# Nanobody substitutions against a FeoA family protein

Target, a FeoA family protein from Sporomusaceae: MPLVFARIGQKCIIKDFACSCAIRMRMVNMGLVPGCSVEVMNSVNGTLLVKVGQSRIMLENCLAHQIHVH

Starting nanobody, numbered sequentially along its chain: QVQLQESGGGLVQPGGSLRLSCAASGFTFSDYSISWVRQAPGEGREWVSTISDDGSRTYYADSVEGRFTIARDNVKNTLYLLMDSLKSDDTAVYYCARPSDDYSDYLGYYWGQGTQVTVSS

The predicted pose of the binder on its target:
């Protein structure tokens, strides 16, 4: 399931990314890896705010769509 | 302008099969992952399947895995959904959807008009 279909406040586990190796590395550098827990907090100005561990990250919509969760 | 046009819906009996198509124009089709999303009467939109930009990765909702096959033709700019072993619960309007650049678009997608699939005994 794409992360953008998660309910606000839903805790999800990252399954995989539907993207190229370069975009995958950008996500890994932000702490987004398969098996990681992620929570959708809100959306702001066409971007998605997510919580990963204790950090909050702004994801561009094109990146958020690439994230598949269980 | 981004344009998505679904076709191939219809009325089928349980256990039947259908092939949906989505014609894409107004953007570089091969640059984007594309999804099928469905909406049953009185319900929200439910993700069905996604295929990566080059077609190398496919993803399915648990409710359709093993029964549906997503495919794309980047030469013809067309997305497909092969639906086998159809059930009454598969009755919905089926949309193809491309990620937008703006999350304020509905669920962050550009949408087609949809094609109706009805599974009835």
């Amino acid at each position: 399931m794409p992360l953008v279909f998660a309910r606000i406040g839903q805790k999800c586990i990252i399954k995989d990314f539907a993207c190229s190796c370069a975009i995958r590395m950008r996500m890994v550098n932000m702490g987004l890896v398969p098996g990681c827990s992620v929570e959708v907090m809100n959306s702001v100005n066409g971007t998605l705010l997510v919580k990963v561990g204790q950090s909050r990250i702004m994801l561009e919509n094109c990146l958020a769509h690439q994230i598949h969760v269980h | 302008q981004v344009q998505l046009q679904e076709s191939g819906g219809g009325l089928v009996q349980p256990g039947g099969s259908l092939r949906l198509s989505c014609a894409a124009s107004g953007f570089t089709f091969s640059d984007y992952s594309i999804s099928w999303v469905r909406q049953a009467p009185g319900e929200g939109r439910e993700w069905v399947s996604t295929i990566s930009d080059d077609g190398s990765r496919t993803y399915y909702a648990d409710s359709v895995e093993g029964r549906f096959t997503i495919a794309r033709d980047n030469v013809k700019n067309t997305l497909y959904l092969l639906m086998d072993s159809l059930k009454s619960d598969d009755t919905a309007v089926y949309y193809c959807a491309r990620p937008s650049d703006d999350y304020s678009d509905y669920l962050g997608y550009y949408w087609g008009q949809g094609t109706q699939v009805t599974v009835s005994s």

All structures and binding effects here come from computation rather than experiment.

## CDR3 and the neighboring CDR2 contacts

Trial 1 makes Y103V and G108T in CDR3, and predicted affinity falls. In the baseline, initially the starting nanobody, Tyr103 rests against target Asn61, while the Gly108 backbone hydrogen-bonds to target Asn61 and His65. The variant cannot be placed reliably. Threonine may crowd that close backbone approach, but the two effects are not separated.

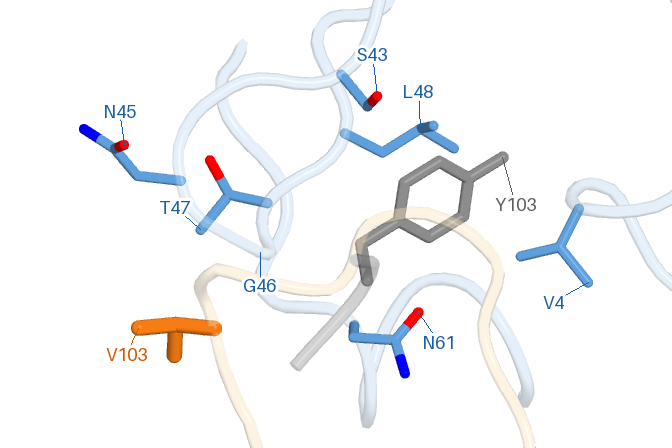
Y103V overlaid on the baseline pose near target Asn45 and Asn61, with the old side chain gray, the new one orange and target residues blue. The close-ups each come from a single predicted structure, whose polar contacts are dashed; the description keeps to bonds found in a majority of the models.

Trial 2 combines R57Y in CDR2 with P99Q and Y109K in CDR3, for a large predicted loss. Binder Arg57 had formed a salt bridge with target Asp16, Pro99 had contacted target His65, and Tyr109 had covered target Val4, Phe5 and His65. No dependable pose emerges. Removing both a charge pair and an aromatic surface plausibly costs too much.

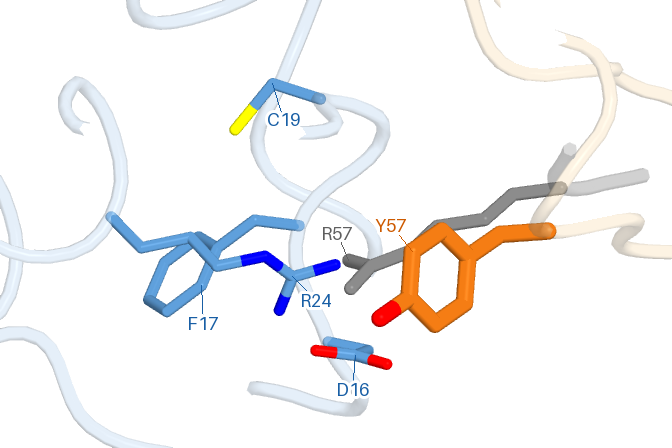
R57Y beside target Asp16, Phe17 and Arg24.

Trial 3, Y103R with Y109I, scores below the baseline. Binder Arg103 gains a salt bridge to target Glu60, but Ile109 keeps only the contact with target Phe5, losing the tyrosine's packing and hydrogen bond at His65. The pose shifts: binder Ser33 and Ser35 now hydrogen-bond to His65, while framework Trp47 leaves target His68.

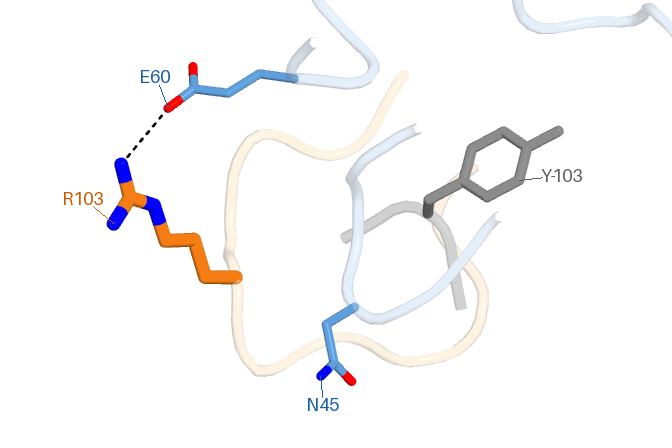
Y103R near target Asn45 and Glu60, with the old binder overlaid on the new pose.

Trial 4 makes Y103R alone, and predicted affinity is essentially unchanged. The arginine finds no lasting partner, so the tyrosine's packing on target Asn61 appears dispensable. This points toward Y109I as the likelier liability in trial 3.

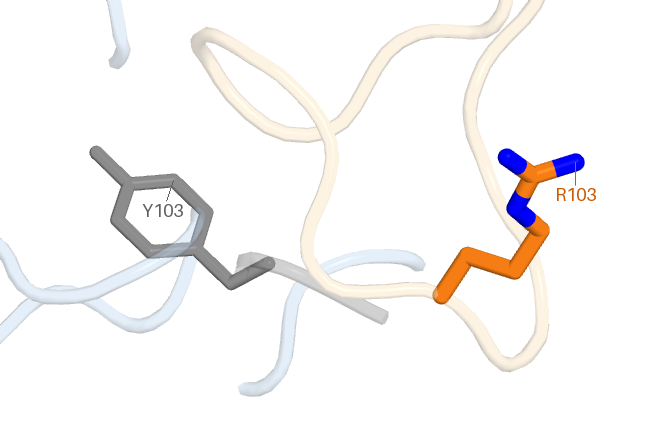
Y103R with the old binder overlaid on the new pose and no target residue close enough to draw.

Trial 5, D102E in CDR3, scores about level with the baseline and is not kept. Binder Asp102 only grazes target Asn61, and the longer glutamate makes no stable contact, consistent with a peripheral position.

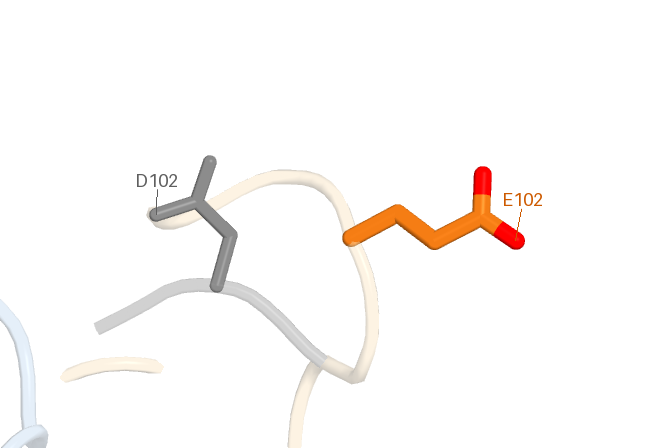
D102E with the old binder overlaid on the new pose and no target residue within drawing range.

Trial 6 pairs D105H with L107G and is predicted to weaken binding. Neither residue at binder position 105 engages the target steadily. Leu107, however, lies against target Phe5, whereas glycine merely brushes target His65. Lost hydrophobic packing is a reasonable explanation, although D105H could also affect the loop.

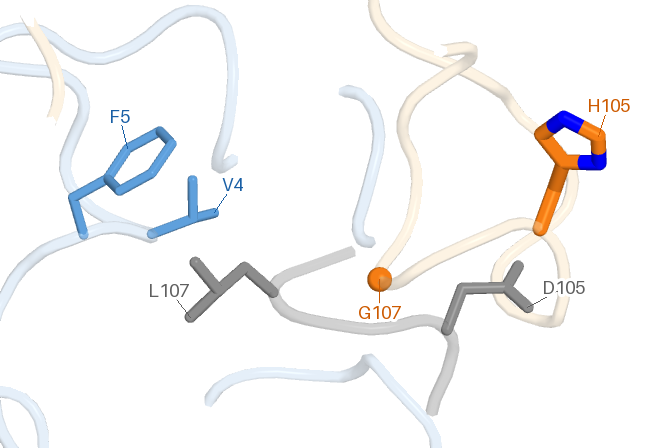
L107G and D105H with target Val4 and Phe5.

Trial 7 introduces Y103G and S104M, and predicted affinity rises. Binder Gly103 trades the tyrosine's packing for glancing contact with target Asn45 and Asn61. Met104 just reaches Asn45, where serine had no steady partner. These faint contacts do not explain the gain, though glycine may let CDR3 settle more comfortably. Both substitutions enter the baseline.

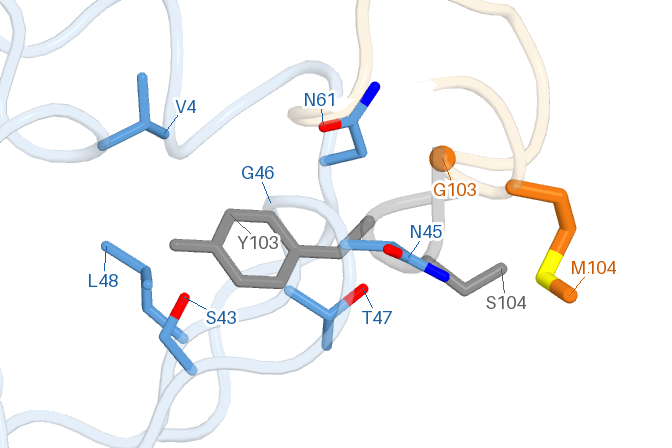
Y103G and S104M near target Asn45, Gly46 and Asn61.

## CDR2 beside target Cys19 and Ser20

Trial 8, D53Y, is expected to give a weaker binder. Binder Asp53 skims target Cys19 and Ser20, while tyrosine holds no steady contact. Binder Arg57 gains a hydrogen bond to the target Phe17 backbone but stops packing against target Arg24, and Trp47 loses target His68. The large ring may fit this loop poorly.

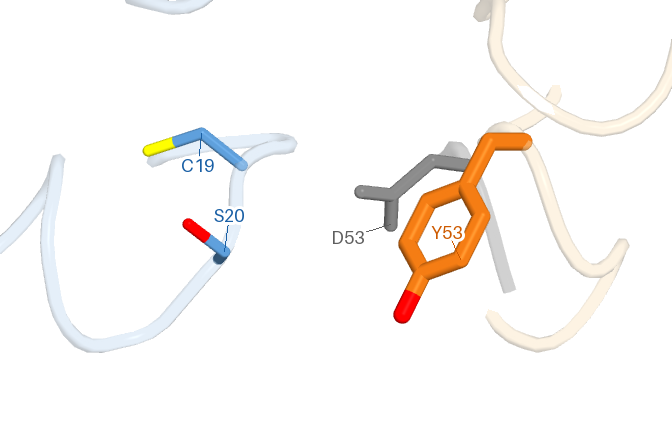
D53Y beside target Cys19 and Ser20.

## CDR3 along target Asn61 and His65

With P99N and Y109L in trial 9, predicted affinity falls sharply. Baseline Pro99 and Tyr109 both lean on target His65, and the tyrosine also covers target Val4 and Phe5. The variant has no trustworthy pose. As in trial 3, an aliphatic side chain may be a poor replacement for the ring, but the polar Asn99 could share the blame.

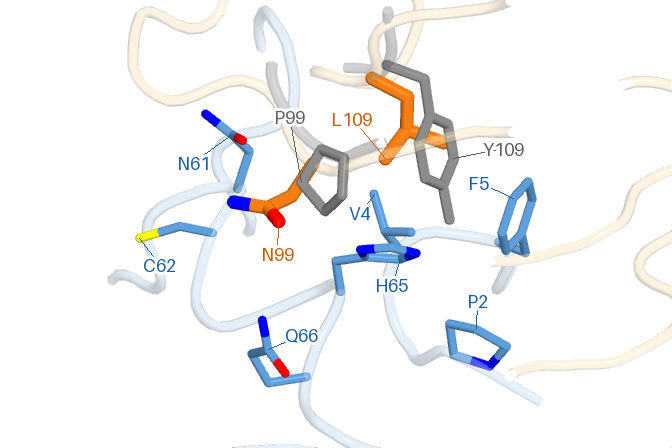
Y109L and P99N around target Val4, Phe5 and His65.

Trial 10 makes S100Q and G103P, giving a predicted loss. Binder Pro103 packs against target Asn61, but the backbone hydrogen bonds from binder positions 100 and 108 to that residue disappear. New backbone bonds, from Tyr106 to Asn61 and from Leu107 to target His65, apparently do not compensate. Proline's restricted backbone may be reshaping the loop.

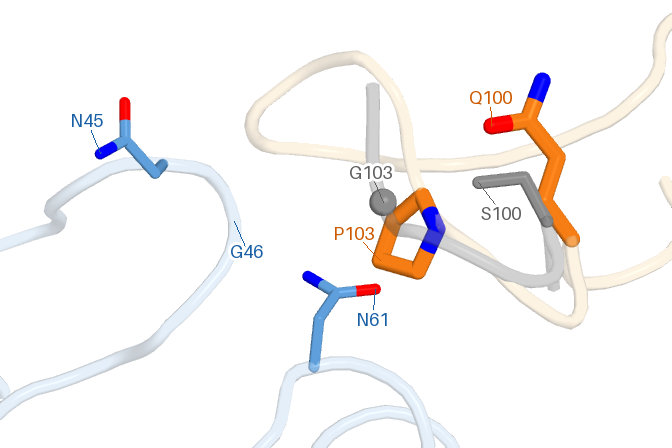
G103P and S100Q near target Asn45, Gly46 and Asn61.

Trial 11, carrying G103E, D105Y and G108R, scores far below the baseline. Of the replaced residues, only Gly108 makes substantial contacts, through its backbone to target Asn61 and His65. The variant's placement is too uncertain to interpret. Together with trial 1, this suggests little room for a side chain at 108, although neither trial isolates it.

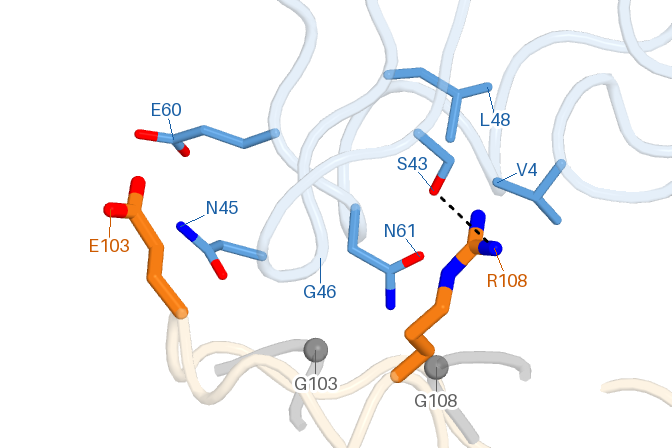
G108R and G103E near target Asn45, Glu60 and Asn61.

Trial 12, P99A, is predicted to strengthen binding. Alanine preserves the packing against target His65, and the binder's Leu107 backbone gains a hydrogen bond to the same histidine. A small nonpolar side chain seems sufficient here, and removing the proline ring may let CDR3 adjust. Ala99 joins the baseline.

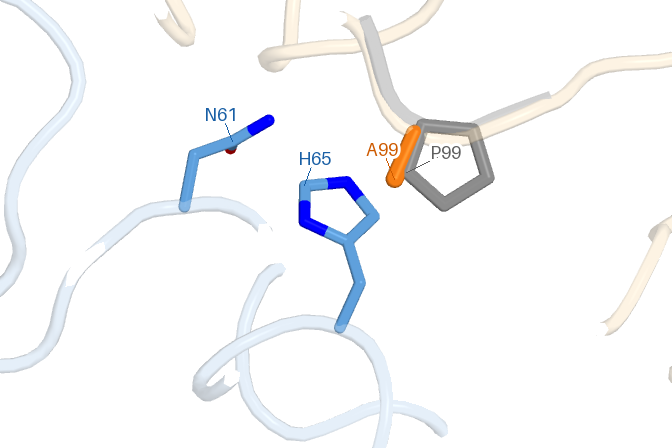
P99A beside target Asn61 and His65.

## CDR2 at target Asp16, and the CDR3 flank

Trial 13 makes S52R in CDR2, and predicted affinity drops. Arginine retains serine's packing on target Ala18, adding a salt bridge to target Asp16 and a hydrogen bond to the Phe17 backbone. It also replaces binder Arg57 as the positive charge near target Arg24. Repulsion or the cost of desolvating arginine may offset the new bonds, but the contacts alone do not explain the loss.

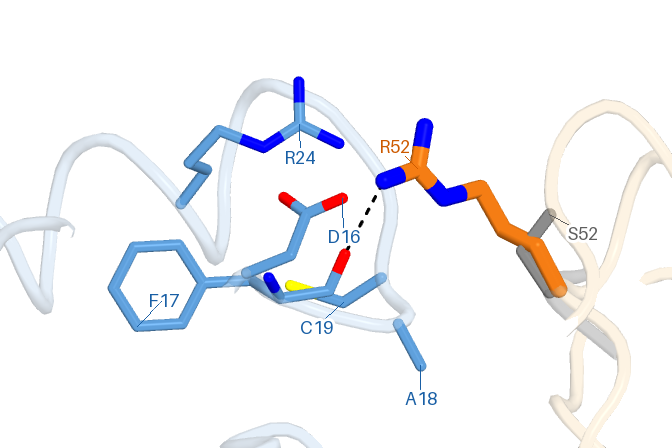
S52R among target Asp16, Phe17, Ala18 and Arg24.

Trial 14, G103P alone, brings a large predicted loss. Both residues touch the target only lightly, but farther along CDR3, Leu107 leaves target Phe5, and both Leu107 and Gly108 lose backbone hydrogen bonds to target His65. Since tyrosine, arginine and glycine are all tolerated at 103, proline's backbone constraint is the likely cause.

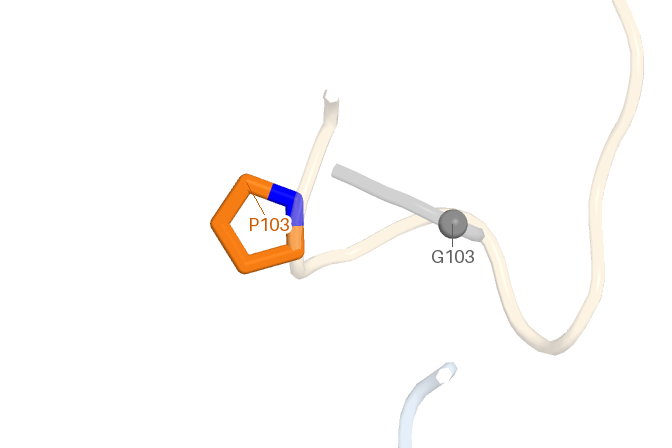
G103P with the old binder overlaid on the new pose and no target residue near enough to show.

Trial 15 combines T50S, D54H and Y109Q, and the variant is expected to be a much weaker binder. Binder Ser50 hardly reaches target His68, where threonine had packed, and His54 loses aspartate's faint contact with target Ser20. Gln109 still meets target Phe5, but hydrogen-bonds to target His65 instead of packing against it. Despite new contacts from binder Ser35 and Ala99, Trp47 also loses His68. Poorer packing around both histidines may underlie the result.

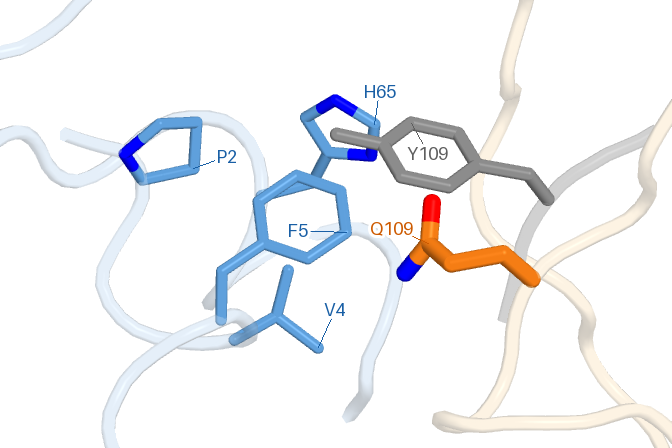
Y109Q beside target Pro2, Val4, Phe5 and His65.

Trial 16 combines S52R, D53V and Y59F in CDR2 and scores above the baseline. Binder Arg52 makes the same contacts as in trial 13. Val53 packs against target Cys19 and Ser20, which aspartate only grazed, and forms a backbone-to-backbone hydrogen bond with target Ala18. Phe59 gives up tyrosine's hydrogen bonds to target Asp16 and Phe17 but packs across both, along with Ala18 and His68.

Arg52 binds the same two residues that the Tyr59 hydroxyl did, so removing the hydroxyl may relieve competition. Alternatively, valine's fit may supply the gain. Neither explanation is isolated, and all three substitutions are carried forward.

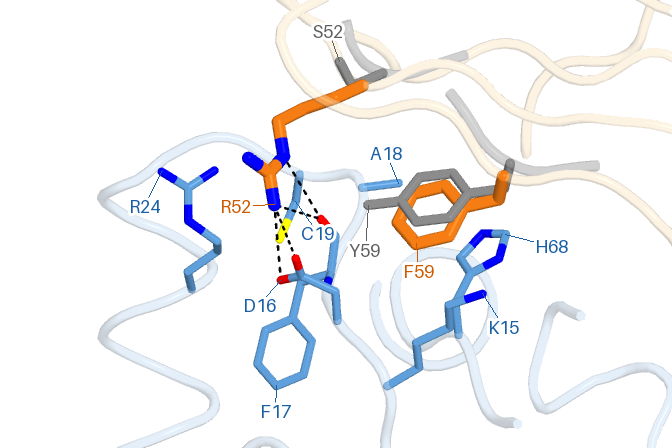
Y59F and S52R around target Asp16, Phe17, Ala18 and His68.

Trial 17 applies T50Y, R52S and R57E, which together are predicted to weaken binding greatly. Both binder arginines had formed salt bridges with target Asp16, and Thr50 had sat against target His68. No reliable pose results. Replacing that positive pair with serine and an acid probably disfavors the approach to Asp16, while tyrosine may overfill position 50. The baseline stands.

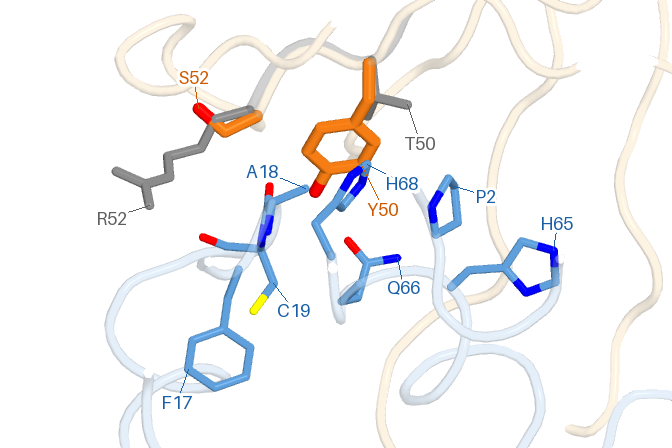
R52S and T50Y overlaid on the baseline pose near target Phe17, Ala18 and His68.

## The whole interface

The best design comes from trial 16 and carries S52R, D53V, Y59F, P99A, Y103G and S104M. Its predicted affinity is far above that of the starting nanobody, and its interface is modelled with confidence.

Final sequence: QVQLQESGGGLVQPGGSLRLSCAASGFTFSDYSISWVRQAPGEGREWVSTIRVDGSRTFYADSVEGRFTIARDNVKNTLYLLMDSLKSDDTAVYYCARASDDGMDYLGYYWGQGTQVTVSS

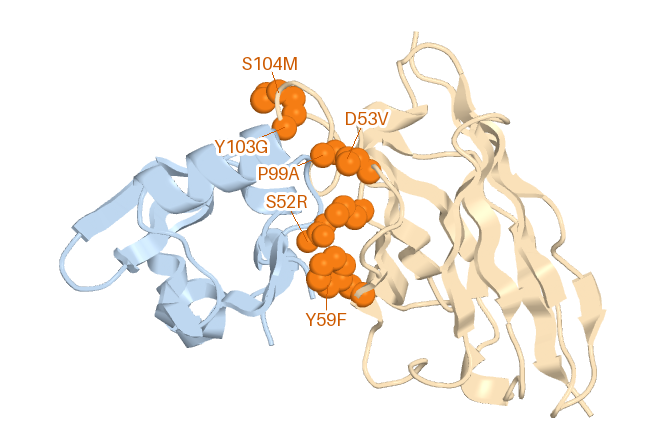
The final complex, with the target pale blue, the binder pale orange and side chains changed from the start as orange spheres.

Along target residues Asp16 to Ser20, the predictions favor a CDR2 that combines positive charge with nonpolar packing. Binder Arg52 and Arg57 pair with Asp16, compact Val53 fits against the loop, and Phe59 covers the strand. Arg52, Val53 and Phe59 are supported as a set, since Arg52 alone is a predicted loss. Nearby, binder Trp47 and Thr50 pack against target His68.

Around target Phe5, Asn61 and His65, the predictions favor an aromatic Tyr109, a small Ala99, and a CDR3 free to offer backbone hydrogen bonds from Ser100, Leu107 and Gly108. Binder Gly103 and Met104 are favored together, with the methionine resting on target Asn45.

The clearest things to avoid are proline at binder position 103 and tyrosine at 53. Combined substitutions also argue against adding a side chain at 108, removing the ring at 109, trimming Leu107, or placing negative charge opposite target Asp16.